User: The target is a DUF4283 domain-containing protein from Linum trigynum: MGSSKDNDQVLVFDDEDVEESMACTRLSLIGRLFMDNMPVALLQRIVNNLWRCRSPVAVLEADMGLLQFLFNDEAYRDRVLQKAPWIIKDHVLMLMEWEPVTEELFHRLAWVPF

The starting design is a 74-residue minibinder: SAARRQRYLARSLRFAEEQRASGRSVQDIFEAVLAGARAKGLSRREMRDVLQPVVVVSGSDEAEEIYRRIVEAL

Modelled complex:
Amino acid sequence: MGSSKDNDQVLVFDDEDVEESMACTRLSLIGRLFMDNMPVALLQRIVNNLWRCRSPVAVLEADMGLLQFLFNDEAYRDRVLQKAPWIIKDHVLMLMEWEPVTEELFHRLAWVPF
Amino acid sequence: SAARRQRYLARSLRFAEEQRASGRSVQDIFEAVLAGARAKGLSRREMRDVLQPVVVVSGSDEAEEIYRRIVEAL
């Protein structure tokens, strides 16, 4: 008889709720950091200290070296976007509303120097 | 699909947060996510995606090393 109760949980993936997928999209930004080799864990600590969101923002890798920022609150996401671009360790972080990554999107996340 | 990827990432992130808050080890959380991914039949790309939240929540060098080891074995 098994007795390891609380730590036997396995994650179950379910396809049931398209609305949750749409909510996740509304809570995300896609970004391009113009700095090579920034570890995602370090970036996450930096932006959470910088943005001071009520709930921690998750920073995830996306295709083409882009980054996804997943918020728990749409108002905080919108404020972070409105104040973009951001400076992270003297490098530019360009942000936009989340979209599936394409070559067109990648080029739209351009930093235009002087 | 992009919609499915977003759903699975959000679900994995919530799970990793809950499991870490309960005191579960990083290794055990990775194994729990991987077990769920295999049971659902996720592709290798999808498995890589859903393991990222465990790294994010843990934020440690140990978590990154475990992640790389698992991904290389996929």
């Amino acid at each position: 008889m098994g007795s390891s109760k609380d730590n036997d949980q396995v994650l179950v993936f379910d396809d049931e709720d398209v609305e949750e997928s749409m909510a996740c999209t509304r809570l995300s930004l896609i970004g391009r950091l113009f700095m090579d080799n920034m570890p995602v864990a370090l970036l996450q600590r930096i932006v959470n200290n910088l943005w001071r969101c009520r709930s921690p923002v998750a920073v995830l890798e996306a295709d083409m070296g882009l980054l996804q920022f997943l918020f728990n609150d749409e108002a905080y996401r919108d404020r972070v976007l409105q104040k973009a671009p951001w400076i992270i360790k003297d490098h530019v972080l360009m942000l936009m509303e989340w979209e599936p990554v394409t070559e067109e999107l990648f080029h739209r996340l351009a930093w235009v120097p002087f | 699909s992009a919609a499915r990827r977003q759903r699975y990432l959000a679900r994995s992130l919530r799970f990793a947060e809950e499991q870490r808050a309960s005191g579960r080890s990083v290794q055990d959380i990775f194994e729990a996510v991987l077990a769920g991914a295999r049971a659902k039949g996720l592709s290798r790309r999808e498995m890589r995606d859903v393991l990222q939240p465990v790294v994010v929540v843990s934020g440690s060098d140990e978590a990154e090393e475990i992640y790389r080891r698992i991904v290389e074995a996929l």

How does it sit on the target?

Model: Every structure, gain and loss described here is a computational estimate, not a measurement. Binder helices 1 and 2 meet the target's stretch from Gln9 to Asp15. Binder Phe15 rests against target Gln9, Val10 and Leu11, while binder Tyr8, Lys40, Leu42 and Val50 surround target Phe13. At another patch, binder Leu9 and Gln52 cover target Leu60, and binder Arg5 and Gln6 hydrogen-bond to target Gln68. This design is the first reference, the one to beat.

User: Which way does A10G/L13Y shift predicted affinity?

Model: Sharply upward, and it becomes the reference. In binder helix 1, Leu13 has no lasting contact, whereas Tyr13 reaches target Leu27 and Asn72. Binder Gly10, like the alanine, only grazes the target, and binder Gln52 gains a hydrogen bond to target Gln44. The longer aromatic side chain plausibly fills unused space, though neither swap is tested alone.

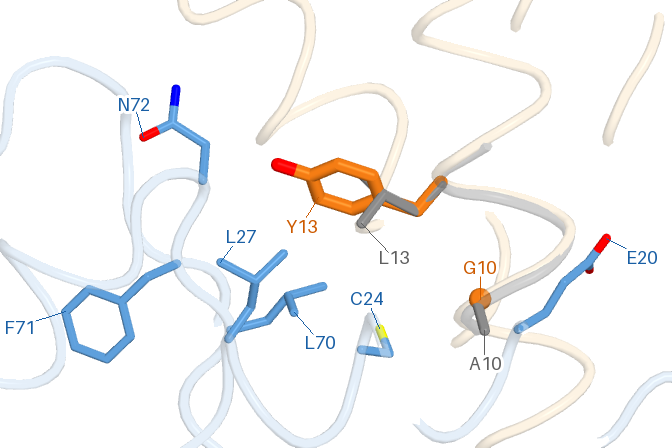
A10G/L13Y near target Cys24, Leu27 and Asn72, with the old binder overlaid on the new pose, old side chains gray, new ones orange and target residues blue. The close-ups each come from a single predicted structure, whose polar contacts are dashed; a bond that most other predictions lack is treated as absent in the text.

User: Is Q6E/V50L/V56L expected to bind more tightly than the reference?

Model: No, it is predicted to bind less tightly. Binder Glu6 keeps the glutamine's contacts with target Gln68 and Trp98 but loses Ser21 and the hydrogen bond to Thr25, perhaps because a carboxylate cannot donate as an amide does. In helix 3, binder Leu50 still meets target Phe13, while binder Leu56 shifts its backbone hydrogen bond from target Ser55 to Asn72.

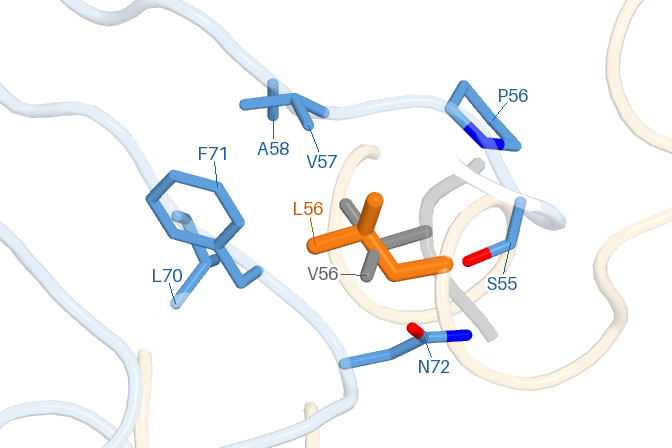
V56L among target Ser55, Pro56, Ala58, Leu70 and Asn72.

User: Rate R7Y/A32I: helps, hurts, or neutral?

Model: It hurts predicted binding. Binder Tyr7 spreads across several target residues, including Asp14, Glu16 and Asp17, but gives up the arginine's salt bridge to target Asp15. Binder Tyr8 loses its hydrogen bond there too. In helix 2, binder Ile32 presses on target Gln9 and Val10, while binder Phe15 leaves that valine. Positive charge may suit this acidic loop better than broad aromatic contact.

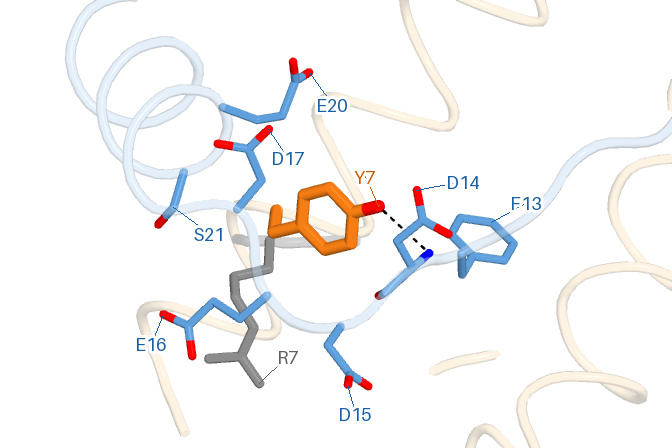
R7Y beside target Phe13, Asp14, Asp15, Glu16 and Asp17.

User: Predict the direction in which R11K/F15L/V55L moves affinity.

Model: Downward; affinity likely drops steeply. Binder Lys11 forms a salt bridge with target Asp14 but loses the arginine's hold on target Leu11, Val12 and Glu20. Binder Leu15 reaches only target Leu11, where the ring also covers Gln9 and Val10. Binder Leu55 leans on target Pro56, apparently too little to offset the shorter side chains in helix 1.

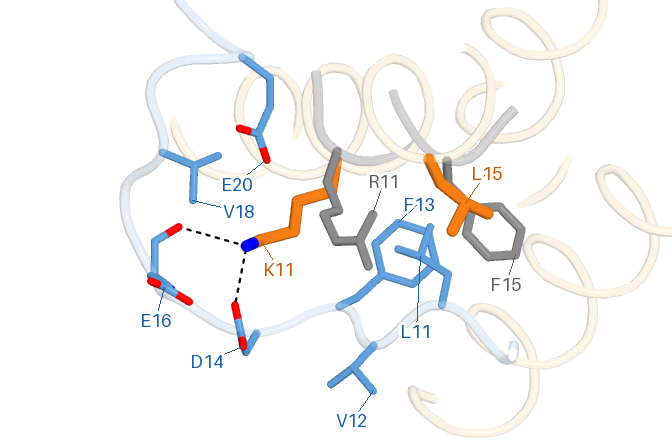
R11K/F15L near target Leu11, Val12, Phe13, Asp14 and Glu20.

User: Does F15I/P53W tighten modelled binding?

Model: No, it is predicted to be far weaker, and the variant cannot be placed reliably. In the reference, binder Phe15 spans target Gln9 to Leu11, and binder Pro53 in helix 3 sits on target Leu70. Isoleucine may cover too little and tryptophan may need too much room, but there are no trustworthy new contacts to check.

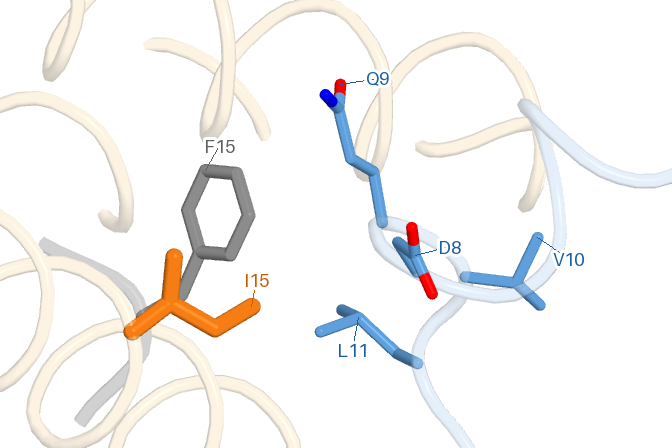
F15I beside target Asp8, Gln9, Val10 and Leu11.

User: Does A2F/F15S/R24W help, hurt, or change nothing?

Model: It hurts badly in the prediction, leaving no dependable pose. The reference has binder Ala2 against target Trp98 and Pro100, and binder Arg24, in a loop, hydrogen-bonded to the backbone of target Gln9. Replacing both that arginine and the ring of binder Phe15 plausibly removes neighbouring grips on the same target segment.

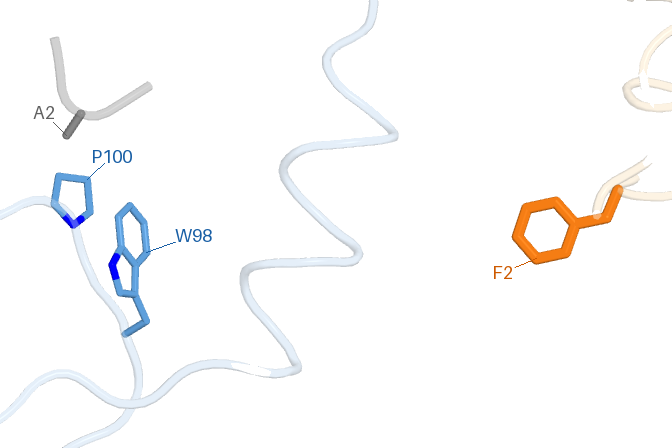
A2F near target Trp98 and Pro100, overlaid on the reference pose.

User: Where does R5W/D49F/G59W send affinity?

Model: Far downward, by prediction, with the binding arrangement unresolved. In the reference, binder Arg5 hydrogen-bonds to target Gln68 and the Glu61 backbone, binder Asp49 lies against target Leu60, and the binder's loop residue Gly59 skims target Ser55 and Pro56. Large aromatics could crowd these sites, and tryptophan is unlikely to reproduce arginine's bonds.

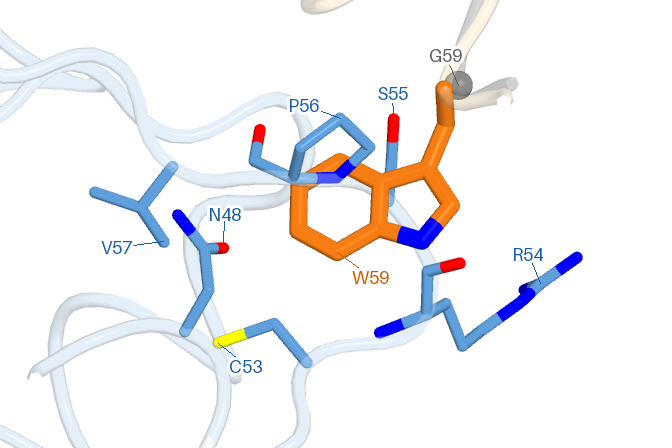
G59W near target Arg54, Ser55 and Pro56, overlaid on the reference pose.

User: Should A32Y/Q52M bind more tightly than the reference?

Model: No, less tightly, as modelled. In helix 3, binder Met52 still covers target Ala58 and Leu60 but lacks glutamine's hydrogen bonds to target Gln44 and the Val59 backbone. Binder Tyr32 adds little contact, while binder Phe15 loses target Val10 and binder Arg24 loses its bond to target Gln9. Either the missing amide or crowding at position 32 could be responsible.

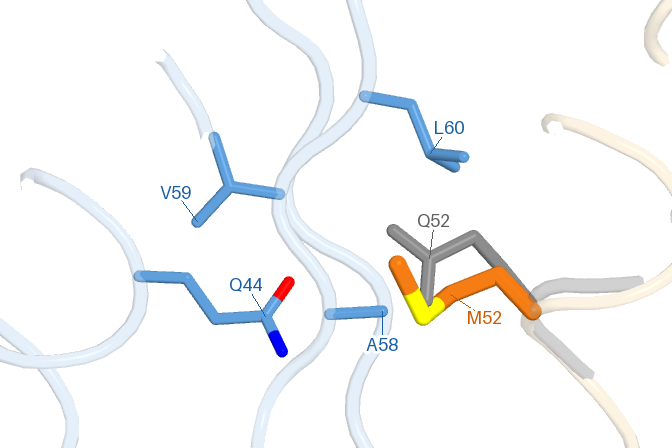
Q52M with target Gln44, Ala58, Val59 and Leu60.

User: How would you rate A3E/E18R/M47K?

Model: It helps predicted binding greatly and becomes the reference, keeping A10G/L13Y. Previously idle helix 1 positions now engage: binder Glu3 rests on target Pro100, and binder Arg18 forms a salt bridge with target Glu20. Binder Lys47, like the methionine, has no stable partner. Binder Gln6 also gains a hydrogen bond to target Trp98, and binder Arg11 trades target Leu11 for a salt bridge with Asp14. Reversing a negative charge beside an acidic surface is an attractive explanation, but the swaps' contributions cannot be separated.

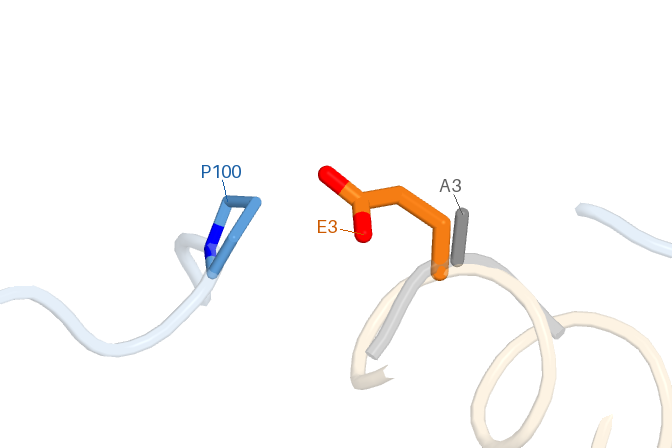
A3E beside target Pro100.

User: In which direction does L9N/A32G/Q52E shift affinity?

Model: It likely falls a long way, and no credible pose emerges. Binder Leu9 normally lies against target Cys24 and Leu60, a nonpolar surface that probably suits asparagine poorly. Glutamate at binder position 52 may lose glutamine's bond to the target Val59 backbone, and binder Gly32 could loosen helix 2.

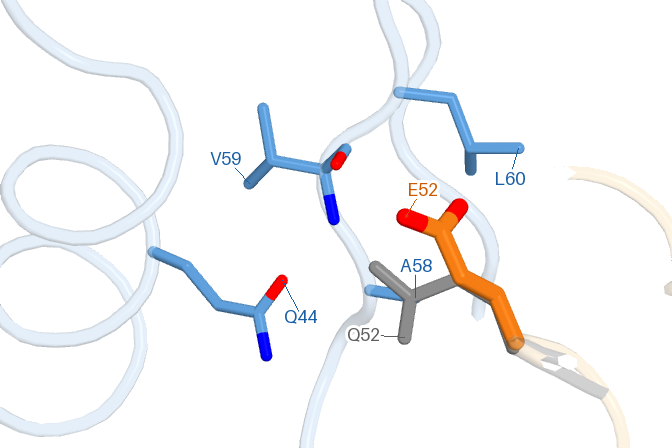
Q52E near target Gln44, Ala58, Val59 and Leu60, overlaid on the reference pose.

User: Is F15S/K40F/V50I predicted to hold on more tightly?

Model: No, far weaker binding is expected, and its placement is uncertain. In the reference, binder Lys40 and Val50 flank target Phe13, with the lysine also pairing with target Asp15. Phenylalanine cannot supply that charge, and serine removes the ring of binder Phe15, so both changes are plausible causes.

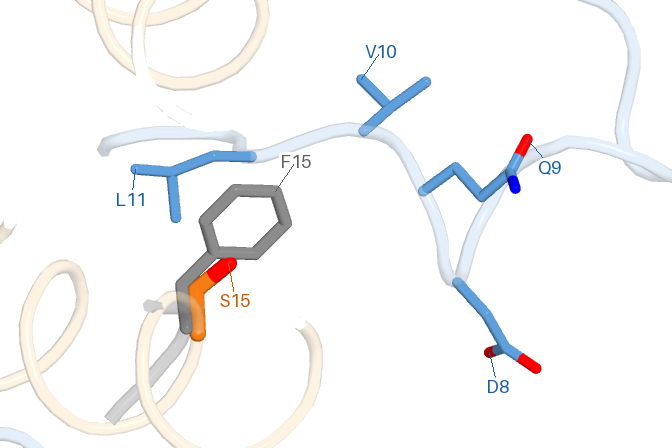
F15S near target Gln9, Val10 and Leu11, overlaid on the reference pose.

User: Is R7T/R24L helpful, harmful, or neutral?

Model: Very harmful to predicted binding. Binder Thr7 keeps target Asp17 but no longer reaches Ser21. Binder Leu24 touches target Gln9 without the arginine's hydrogen bond. Elsewhere, the binder's links from Glu3 to target Pro100 and from Arg11 to target Asp14 disappear. Removing two positive charges probably weakens attraction to this acidic region.

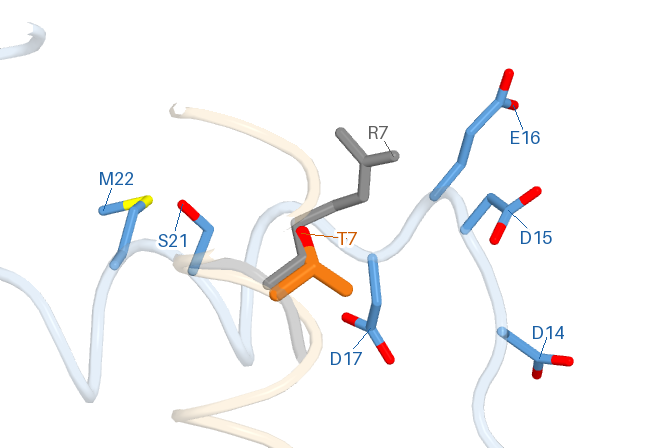
R7T among target Asp14, Asp15, Asp17 and Ser21.

User: Predict how Y8F/S12F/Q52F moves affinity.

Model: Affinity likely drops heavily, with no reliable pose to inspect. Binder Phe8 lacks the hydroxyl that tyrosine can offer target Asp15, and binder Phe52 lacks glutamine's amide beside the target Val59 backbone. Binder Ser12 already touches target Phe13, so a ring there may not fit.

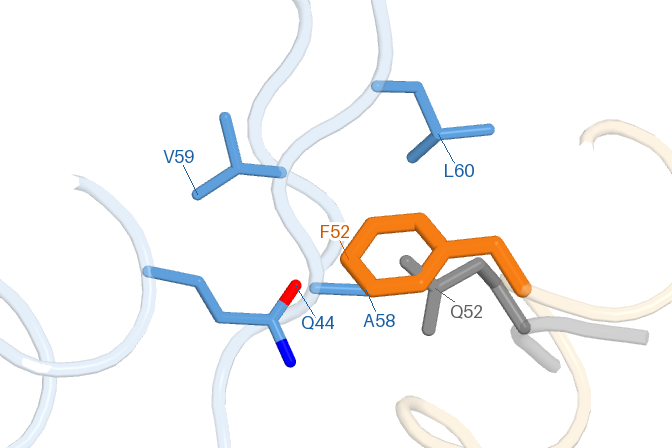
Q52F near target Gln44, Ala58, Val59 and Leu60, overlaid on the reference pose.

User: Would P53W/V56W be expected to bind more tightly?

Model: No, much less tightly, by prediction. Binder Trp53 loses proline's contact with target Leu70 and merely brushes Leu60. Binder Trp56 meets target Gln44, Pro56 and Ala58, abandoning valine's contacts with target Leu70, Phe71 and Asn72 and its backbone bond to Ser55. This face of helix 3 seems to fit best with compact side chains.

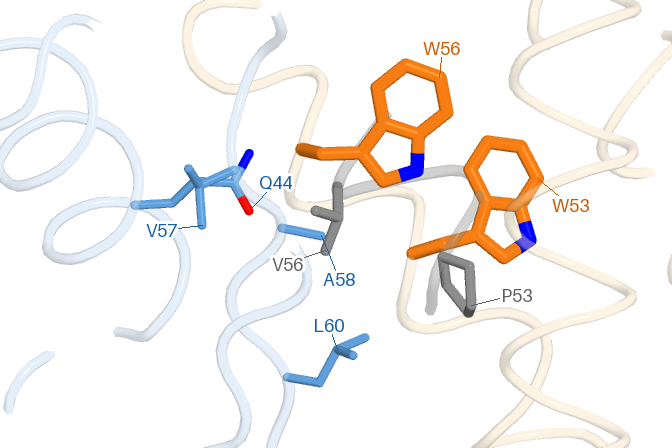
P53W/V56W near target Gln44, Ala58 and Leu60, with the old binder overlaid on the new pose.

User: Rate R5Q/F15K/A37Y.

Model: It hurts computed binding severely, and the complex has no trustworthy arrangement. Glutamine may be too short to replace binder Arg5 at target Glu61 and Gln68. Binder Lys15 brings charge to where a ring covers target Val10 and Leu11, and binder Tyr37 adds bulk where alanine just reaches target Phe13. Any of these could contribute.

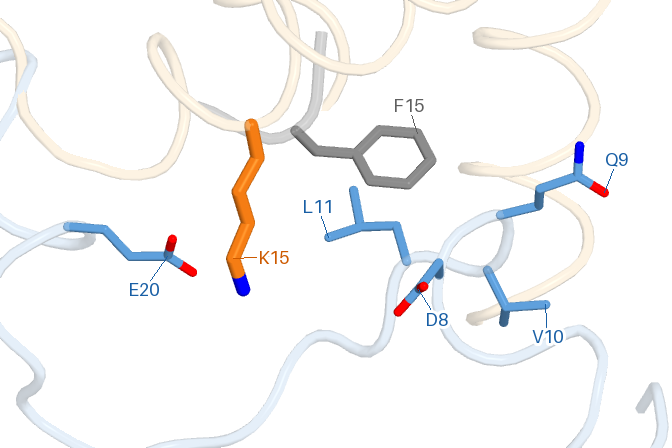
F15K near target Gln9, Val10, Leu11 and Glu20, overlaid on the reference pose.

User: Which way does affinity go with R5K/L9S/G59F?

Model: Steeply downward, as computed. Binder Lys5 keeps the bond to the target Glu61 backbone but loses Gln68 and Leu60, suggesting that arginine's branched tip bridges partners lysine cannot. Binder Ser9 loses target Cys24 and scarcely reaches Leu60. Binder Phe59 settles on target Pro56, which does not rescue the step.

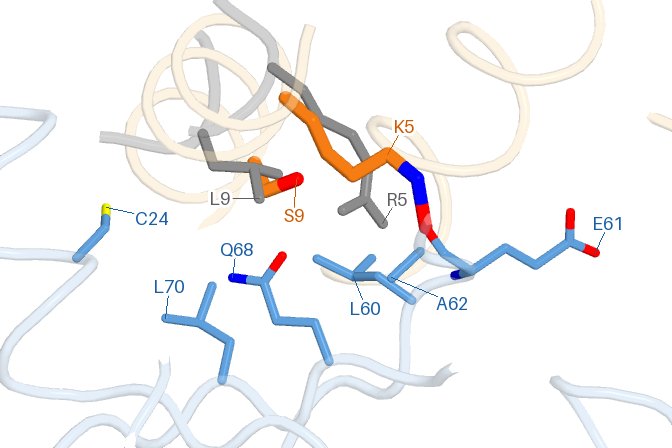
R5K/L9S with target Cys24, Leu60, Glu61 and Gln68.

User: Does E3R/G10A bind more tightly than the reference in the model?

Model: No, it is predicted to bind far less tightly. Binder Arg3 still touches target Pro100, and binder Ala10 meets target Glu20 and Cys24 more firmly than glycine does. However, binder Leu9 and Tyr13 both lose target Cys24, and binder Arg14 loses target Ala23. The added methyl may prop the helices apart, though the charge reversal at position 3 could also matter.

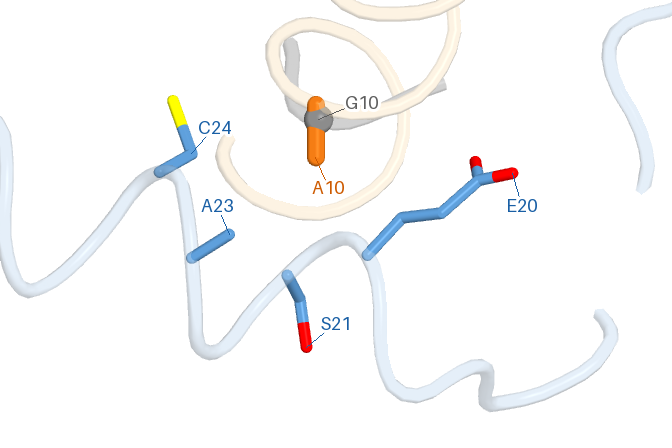
G10A facing target Glu20, Ser21, Ala23 and Cys24.

User: Which design comes out best overall?

Model: The one carrying A3E/A10G/L13Y/E18R/M47K, which has a confidently modelled interface and is predicted to bind far better than the start: SAERRQRYLGRSYRFAERQRASGRSVQDIFEAVLAGARAKGLSRREKRDVLQPVVVVSGSDEAEEIYRRIVEAL

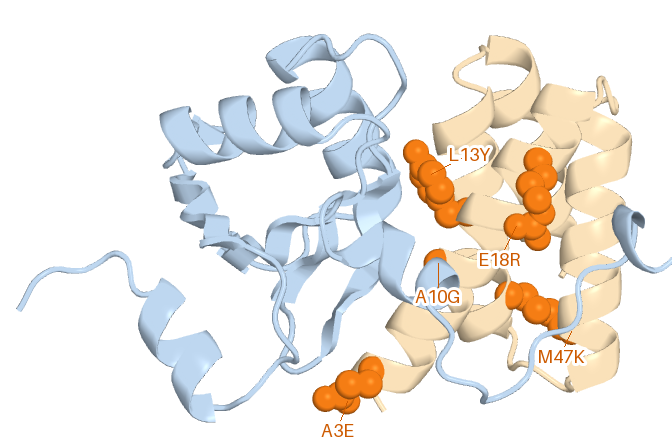
The whole final complex, with the target pale blue, the binder pale orange and side chains that differ from the start as orange spheres.

User: What does this target want from a binder?

Model: The predictions favor a close-fitting helix 1, with the caution that every step combines swaps. They favor binder Phe15 over target Gln9 to Leu11, a nonpolar binder Leu9 on target Cys24 and Leu60, and tiny binder Gly10 together with Tyr13, which reaches target Leu27 and Asn72.

Around the target's acidic stretch from Asp14 to Glu20, they favor positive charge, supplied by binder Arg7, Arg11, Arg18 and Lys40. They also favor keeping the hydrogen-bonding side chains of binder Arg5, Gln6, Tyr8, Arg24 and Gln52, and compact binder Pro53 and Val56 against target Leu70.

They disfavor replacing the ring at binder position 15, trading hydrogen bonds or salt bridges for hydrophobic bulk, and putting large aromatics on the contact face of helix 3. A residue that touches more of the target can still belong to a poorer design, so check what its neighbours lose.